Nanobody variants against a HIT family protein

The target was a histidine triad (HIT) family protein from a bacterium of the Terrabacteria group.

Target sequence: MNDCIFCKIIKGDIPSYTVYENDDVKAFLDTNPNADGHVLVVPKTHYENLFDTPDEMLTKMIDTIKTEIYPLLKEKLHVDGLTICQNNFHGQEVKHFHIHLIPRYKQDAFKCTFDESQVHPVADTYEKLKD

Starting nanobody (VHH), 122 residues: QVQLVESGGGLVQPGGSLRLSCAASGFSITNFFLTWVRQAPGKGPEWIADIFGDEPRIRDDSTKGRFTISRDNAKNTLYLQMTSLKPEDTALYYCTAIGLGGGLFGGLGDYRGPGTQVTVSS

The predicted pose of the binder on its target:
């Protein structure tokens, strides 16, 4: 056990707005949410990213999302959709594997902006991948 | 600009009282995990109190019954009310604000103020 903030939440050293918990998985509200009901789903065992997380744990987490967390969001918040995201390496602020559940609502304004100057013709990228 | 700024410290006699304030600017403290930490000369930091939502906790047994943590979200300010002050309470007191998630694309909010000195001496 290290100084991971999510491990501290799992242990109860730091409180959270927990929405679901079982022996393997804890789900709590992101306190800087992108939408109402933005949930972080974390394994109770510390794995740093997707590639370090055992397939068995990934299965438990996905099952929990499908059977426990999404039904709760739909019943209580009447969500119209769900965007599921997971960051690894660059873009991952907390090095404890976690899945973002971001509810979608009709007429929401969920948008991403990218620097197009860093994107090259698709055919050029494809050529790099073929070899 | 994001910052936390403490105030209300100073020199006080044993048995006295002080109210420390931690004013936040550039972000709202409403959803943050907020703490008071103190550090005496030559010692490591001591986590003395925290509050999340409306649930205050005193983490240091030596300050129970004497210190109270509170917040005012409308003023964007965290408080530490200290009473029955002892020379052992002499320290630099600072506040922290920790976000419990950064959203999908945002950074994790983890802010700390420079502190306010409390000196308890006759």
């Amino acid at each position: 056990m290290n100084d991971c903030i999510f491990c501290k939440i799992i242990k109860g050293d730091i409180p959270s707005y927990t929405v679901y918990e079982n022996d393997d998985v804890k789900a709590f509200l992101d306190t800087n949410p992108n939408a109402d009901g933005h949930v972080l789903v974390v394994p109770k065992t510390h794995y740093e990213n997707l590639f370090d997380t055992p397939d068995e744990m990934l299965t438990k987490m996905i099952d929990t999302i499908k059977t426990e967390i999404y039904p709760l969001l739909k019943e209580k918040l009447h969500v119209d959709g769900l965007t599921i995201c997971q960051n690894n390496f660059h873009g991952q602020e907390v090095k404890h594997f976690h899945i973002h559940l971001i509810p979608r609502y009709k007429q929401d304004a969920f948008k991403c902006t990218f620097d197009e100057s860093q994107v090259h013709p698709v055919a050029d990228t494809y050529e790099k991948l073929k070899d | 600009q994001v910052q936390l700024v403490e105030s209300g410290g100073g020199l006080v006699q044993p048995g006295g009282s002080l109210r420390l304030s931690c004013a936040a600017s550039g972000f709202s403290i409403t959803n943050f995990f907020l703490t008071w930490v103190r550090q005496a000369p030559g010692k490591g930091p001591e986590w003395i109190a925290d509050i999340f939502g409306d649930e205050p906790r005193i983490r240091d047994d030596s300050t129970k019954g004497r210190f109270t943590i509170s917040r005012d979200n409308a003023k964007n300010t965290l408080y530490l009310q200290m009473t029955s002050l002892k020379p052992e309470d002499t320290a630099l007191y600072y506040c922290t604000a920790i976000g419990l998630g950064g959203g999908l694309f945002g950074g994790l909010g983890d802010y700390r103020g420079p502190g306010t000195q409390v000196t308890v001496s006759s």

The site lay mostly on target loops, including D13 to Y17 and D30 to N34, with I5 and I9 contributed by helical structure and C85, H100 and I102 by strands. The nanobody met it with all three binding loops, CDR1, CDR2 and CDR3. Numbering is sequential along each chain and follows no antibody scheme. All structures and outcomes were computed, and none was measured in a laboratory.

1. For G to L at position 101, in CDR3, weaker binding was computed. The glycine had lightly brushed target D30, T31, N32 and L40, and with leucine the nanobody could not be placed reliably. There may have been too little room for a side chain, and the starting design remained the running best.

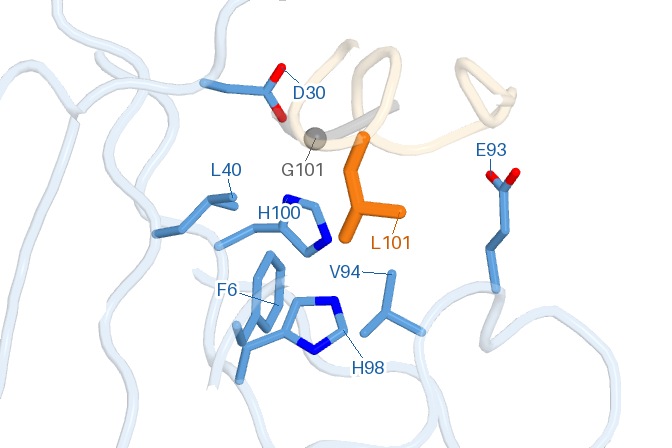
G to L at position 101, with the old side chain gray, the new one orange, and target residues, including D30 and L40, blue. Dashes in these pictures mark polar contacts in a single prediction; the description keeps to bonds found in a majority of the models.

2. The binder with G to Y at position 101 was predicted to be weaker than the running best. Glycine's light contacts again gave way to an uncertain placement, suggesting that a flat ring fitted no better than a branched chain.

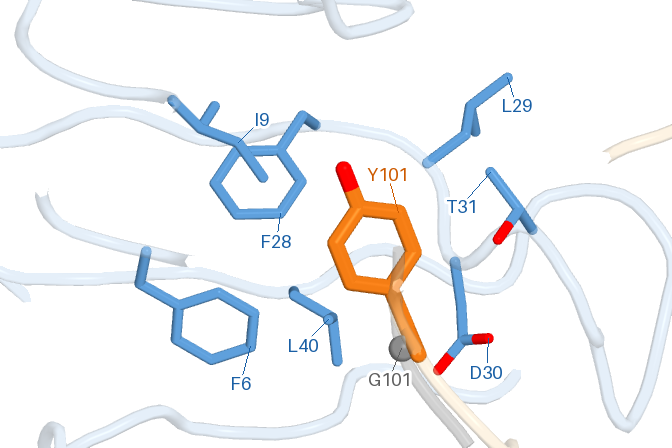
G to Y at position 101, with target D30, T31 and L40.

3. L to G at position 104, in CDR3, was expected to weaken binding greatly. The leucine had rested against target C85, H100 and I102 while its backbone hydrogen-bonded to target N34 and N87. No dependable complex emerged without it, so the side chain probably served as a hydrophobic anchor.

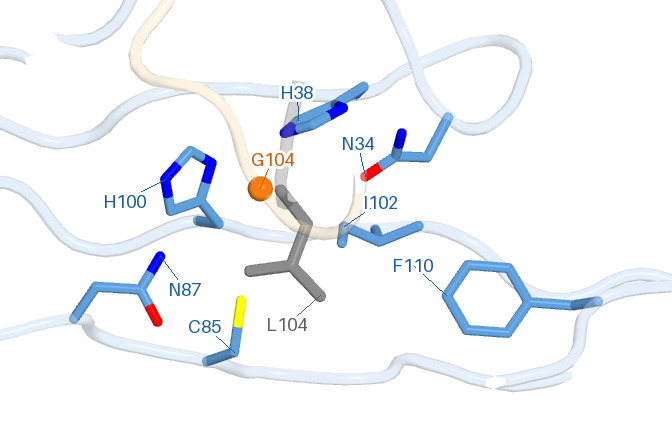
L to G at position 104, with target C85, H100 and I102.

4. In the variant with G to W at position 101, the modelled association was weaker than in the running best. Where glycine had fitted beside target D30 to N32, tryptophan left the binding geometry unresolved. Crowding would account for all three replacements here.

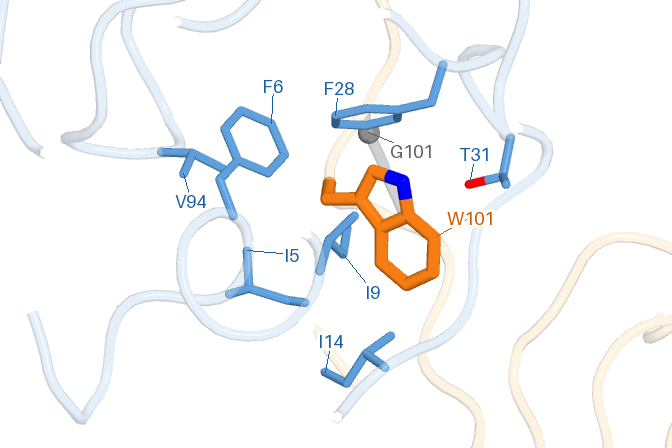
G to W at position 101, with target I5, F6, I9 and T31.

5. Per the model, F to V at position 33, in CDR1, probably left recognition intact. Both side chains lay against target I14 and P15, so an aromatic ring seemed unnecessary on this nonpolar patch. Binder L100 exchanged target I14 for S16, and binder L108 reached target I5. The edit was not kept.

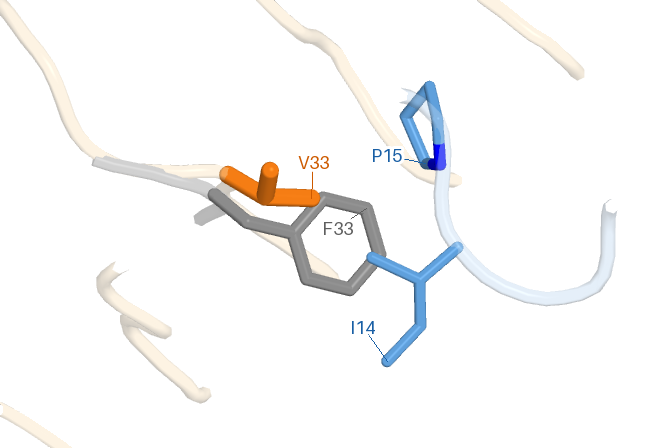
F to V at position 33, with target I14 and P15.

6. Weaker binding was computed for G to L at position 102, in CDR3. The glycine backbone had hydrogen-bonded to target N32, whereas the variant had no trustworthy placement. Leucine may have obstructed the close approach that such a bond requires.

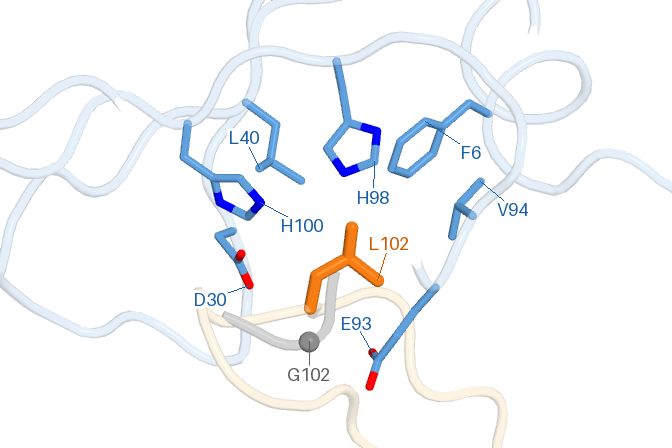
G to L at position 102, with target D30, E93 and H98.

7. With F to L at position 52, in CDR2, the binder was predicted to be stronger than the running best. Leucine retained the ring's contacts with target P15, S16 and Y17 but gave up T31, and the backbone of binder G53 gained a hydrogen bond to target Y17. The smaller hydrophobic group perhaps let the loop settle closer. This edit was carried forward.

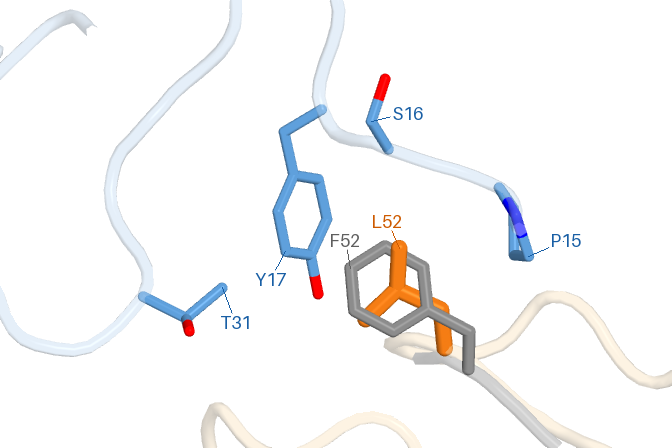
F to L at position 52, with target P15, S16, Y17 and T31.

8. G to E at position 53, in CDR2, was expected to weaken binding sharply. Glutamate leaned against target Y17, but the backbone hydrogen bond to that residue disappeared. Packing by a charged side chain was apparently a poor substitute.

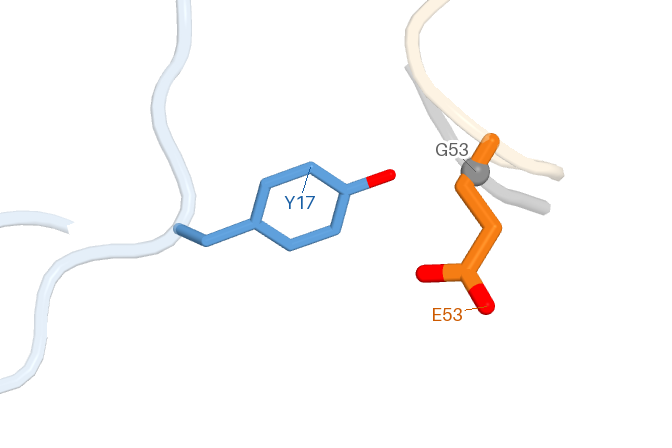
G to E at position 53, with target Y17.

9. In the variant combining L to F at position 52 with F to G at position 105, predicted binding was far weaker than in the running best. Binder L52 had covered target P15 to Y17, and F105, in CDR3, had met target C112. The variant could not be positioned with confidence. Restoring phenylalanine undid an earlier gain, but the cost of glycine was not isolated.

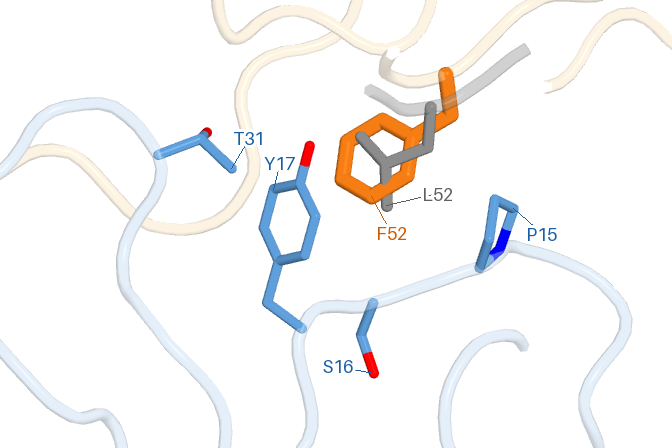
L to F at position 52, with target P15, S16, Y17 and T31.

10. According to the model, G to P at position 107, in CDR3, probably enhanced recognition. Glycine had grazed target E93, and proline grazed both N32 and E93, a difference too small to explain the result. Proline restricts backbone rotation and may have steadied this glycine-rich loop. It joined L52 in the running best.

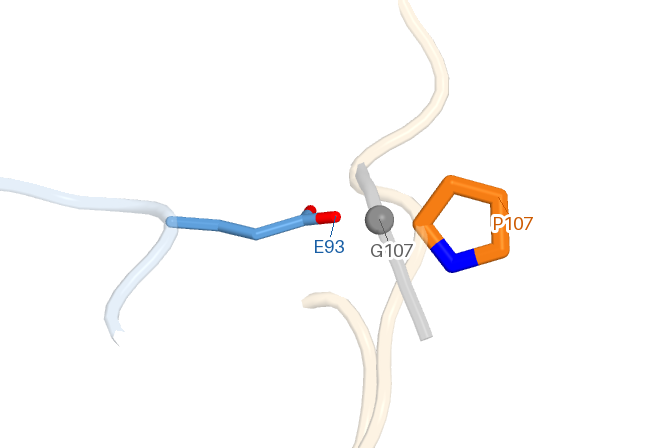
G to P at position 107, with target E93.

11. For F to H at position 105, the computation gave weaker binding. Phenylalanine had only skimmed target C112 in the running best, and the more polar histidine settled against target N34 instead. Binder L100 lost its packing against target T31, and binder G103 lost its hydrogen bonds to target D30 and N32. The edit therefore seemed to disturb the surrounding loop.

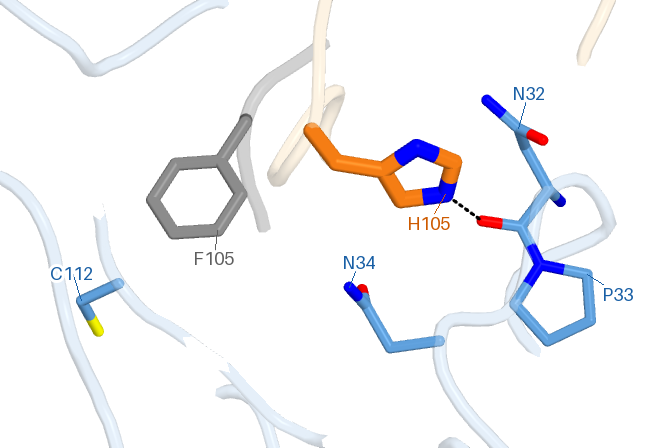
F to H at position 105, with target N32, P33, N34 and C112.

12. The binder with G to L at position 102, now alongside L52 and P107, was predicted to be much weaker than the running best. The glycine backbone had been bonded to both D30 and N32 of the target, and leucine again left no reliable complex. The need for a close fit apparently held in both backgrounds.

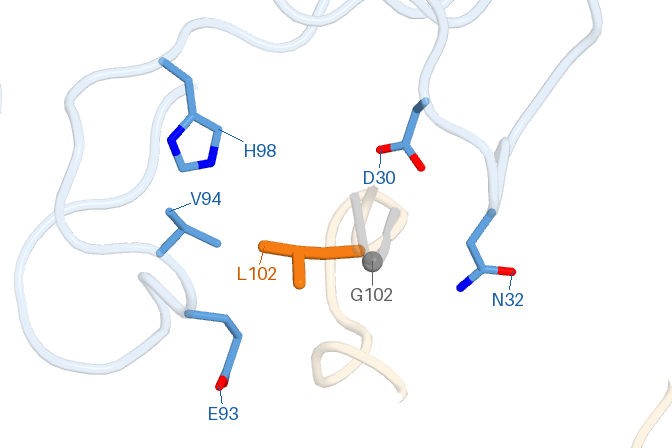
G to L at position 102, with target D30, N32 and E93.

13. G to T at position 103, in CDR3, was expected to weaken binding severely. Glycine had used its backbone to hydrogen-bond with target D30 and the main chain of target N32. Threonine bonded to target E93 instead, and binder L104 lost its bond to target N34. Although binder F105 gained contact with target F110, the new interactions apparently could not replace the backbone network.

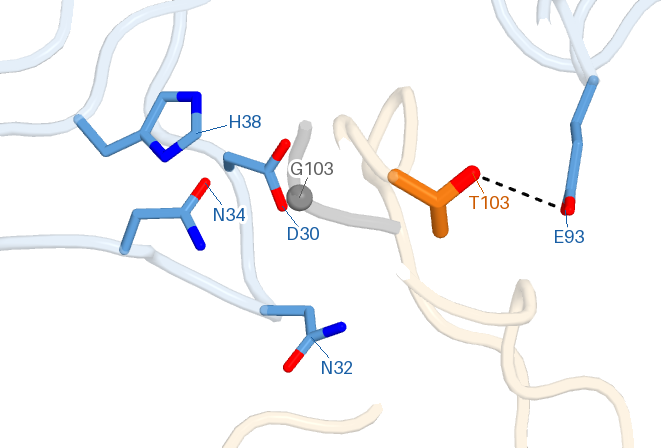
G to T at position 103, with target D30, N32, N34 and E93.

14. In the variant with G to H at position 103 and P to I at position 107, the modelled association was far weaker than in the running best. Histidine lay against target E93 without glycine's bonds to D30 and N32, while isoleucine kept none of proline's light contacts. Binder F105 again reached target F110, but binder L104 and L108 lost their backbone bonds to target N34 and E93, respectively. The pattern resembled the threonine variant, though neither edit could be blamed alone.

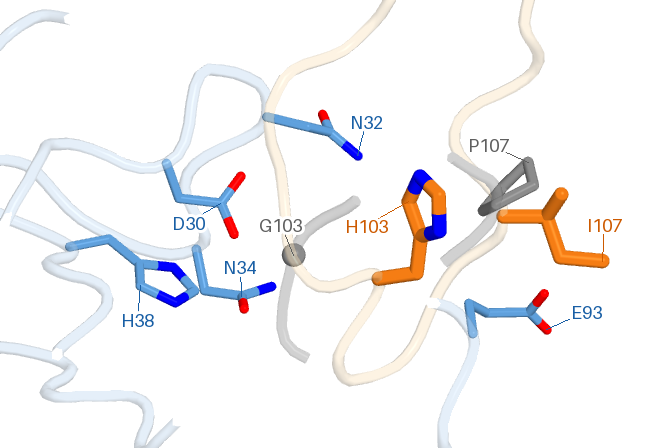
G to H at position 103 and P to I at position 107, with target D30, N32, N34 and E93.

15. Per the model, I to L at position 98 together with G to K at position 109, both in CDR3, probably enhanced recognition. Leucine nestled against target I5, which isoleucine had merely brushed. Lysine lightly touched target N32, where glycine had made no lasting contact, and binder G102 lost its bond to target D30. Better hydrophobic fit was plausible, but the two contributions were not separated. Both edits were kept.

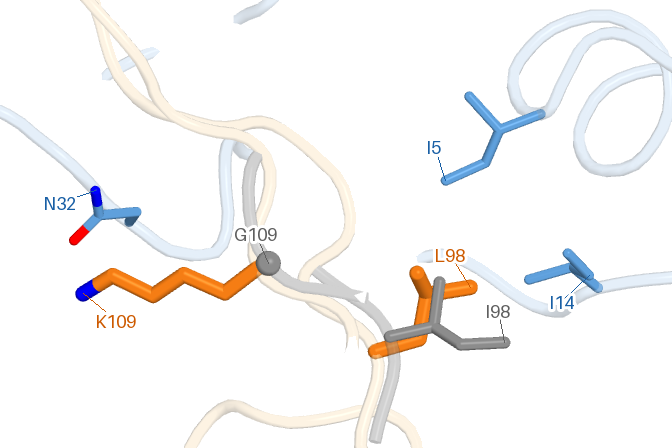
I to L at position 98 and G to K at position 109, with target I5, I14 and N32.

16. For G to F at position 53, weaker binding was computed. The ring rested against target Y17 in place of glycine's backbone hydrogen bond. Because glutamate had made the same exchange, the presence of a sizeable side chain seemed the common problem.

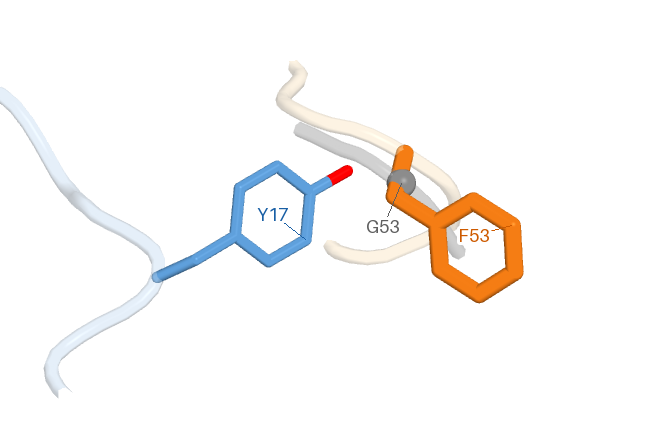
G to F at position 53, with target Y17.

The best design overall was variant 15, which carried L52, L98, P107 and K109. It was predicted to bind far better than the start, and its interface was modelled with confidence.

Final sequence: QVQLVESGGGLVQPGGSLRLSCAASGFSITNFFLTWVRQAPGKGPEWIADILGDEPRIRDDSTKGRFTISRDNAKNTLYLQMTSLKPEDTALYYCTALGLGGGLFGPLKDYRGPGTQVTVSS

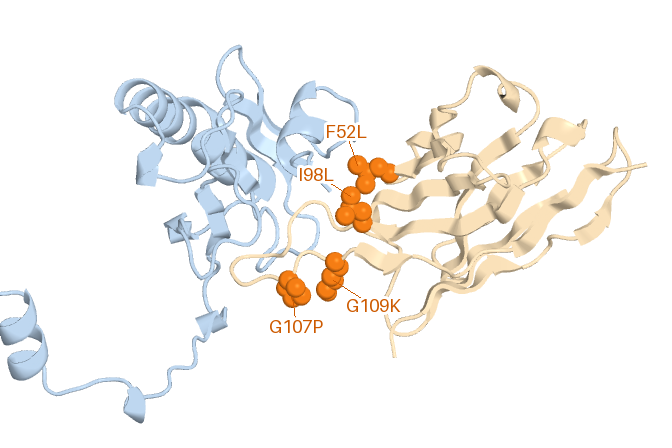
The final complex, with the target pale blue, the binder pale orange, and side chains differing from the start as orange spheres.

The predictions favored a CDR3 that laid its backbone against target D30 to N34, with glycine at binder positions 101, 102 and 103. Hydrophobic side chains flanked that stretch: L104 on the target's strands, L100 against target I9, I14 and T31, and F105 beside target C112. Proline was preferred at position 107, and L98 and K109 were favored as a pair.

Along target G12 to Y17, the predictions favored leucine over phenylalanine at binder position 52 and glycine at 53, while either phenylalanine or valine served at 33. Binder N31, R57 and R59 hydrogen-bonded to the target's backbone but were never varied. The edits predicted to be worth avoiding were those that put larger residues at 53 or 101 to 103, removed the leucine side chain at 104, or placed histidine at 105.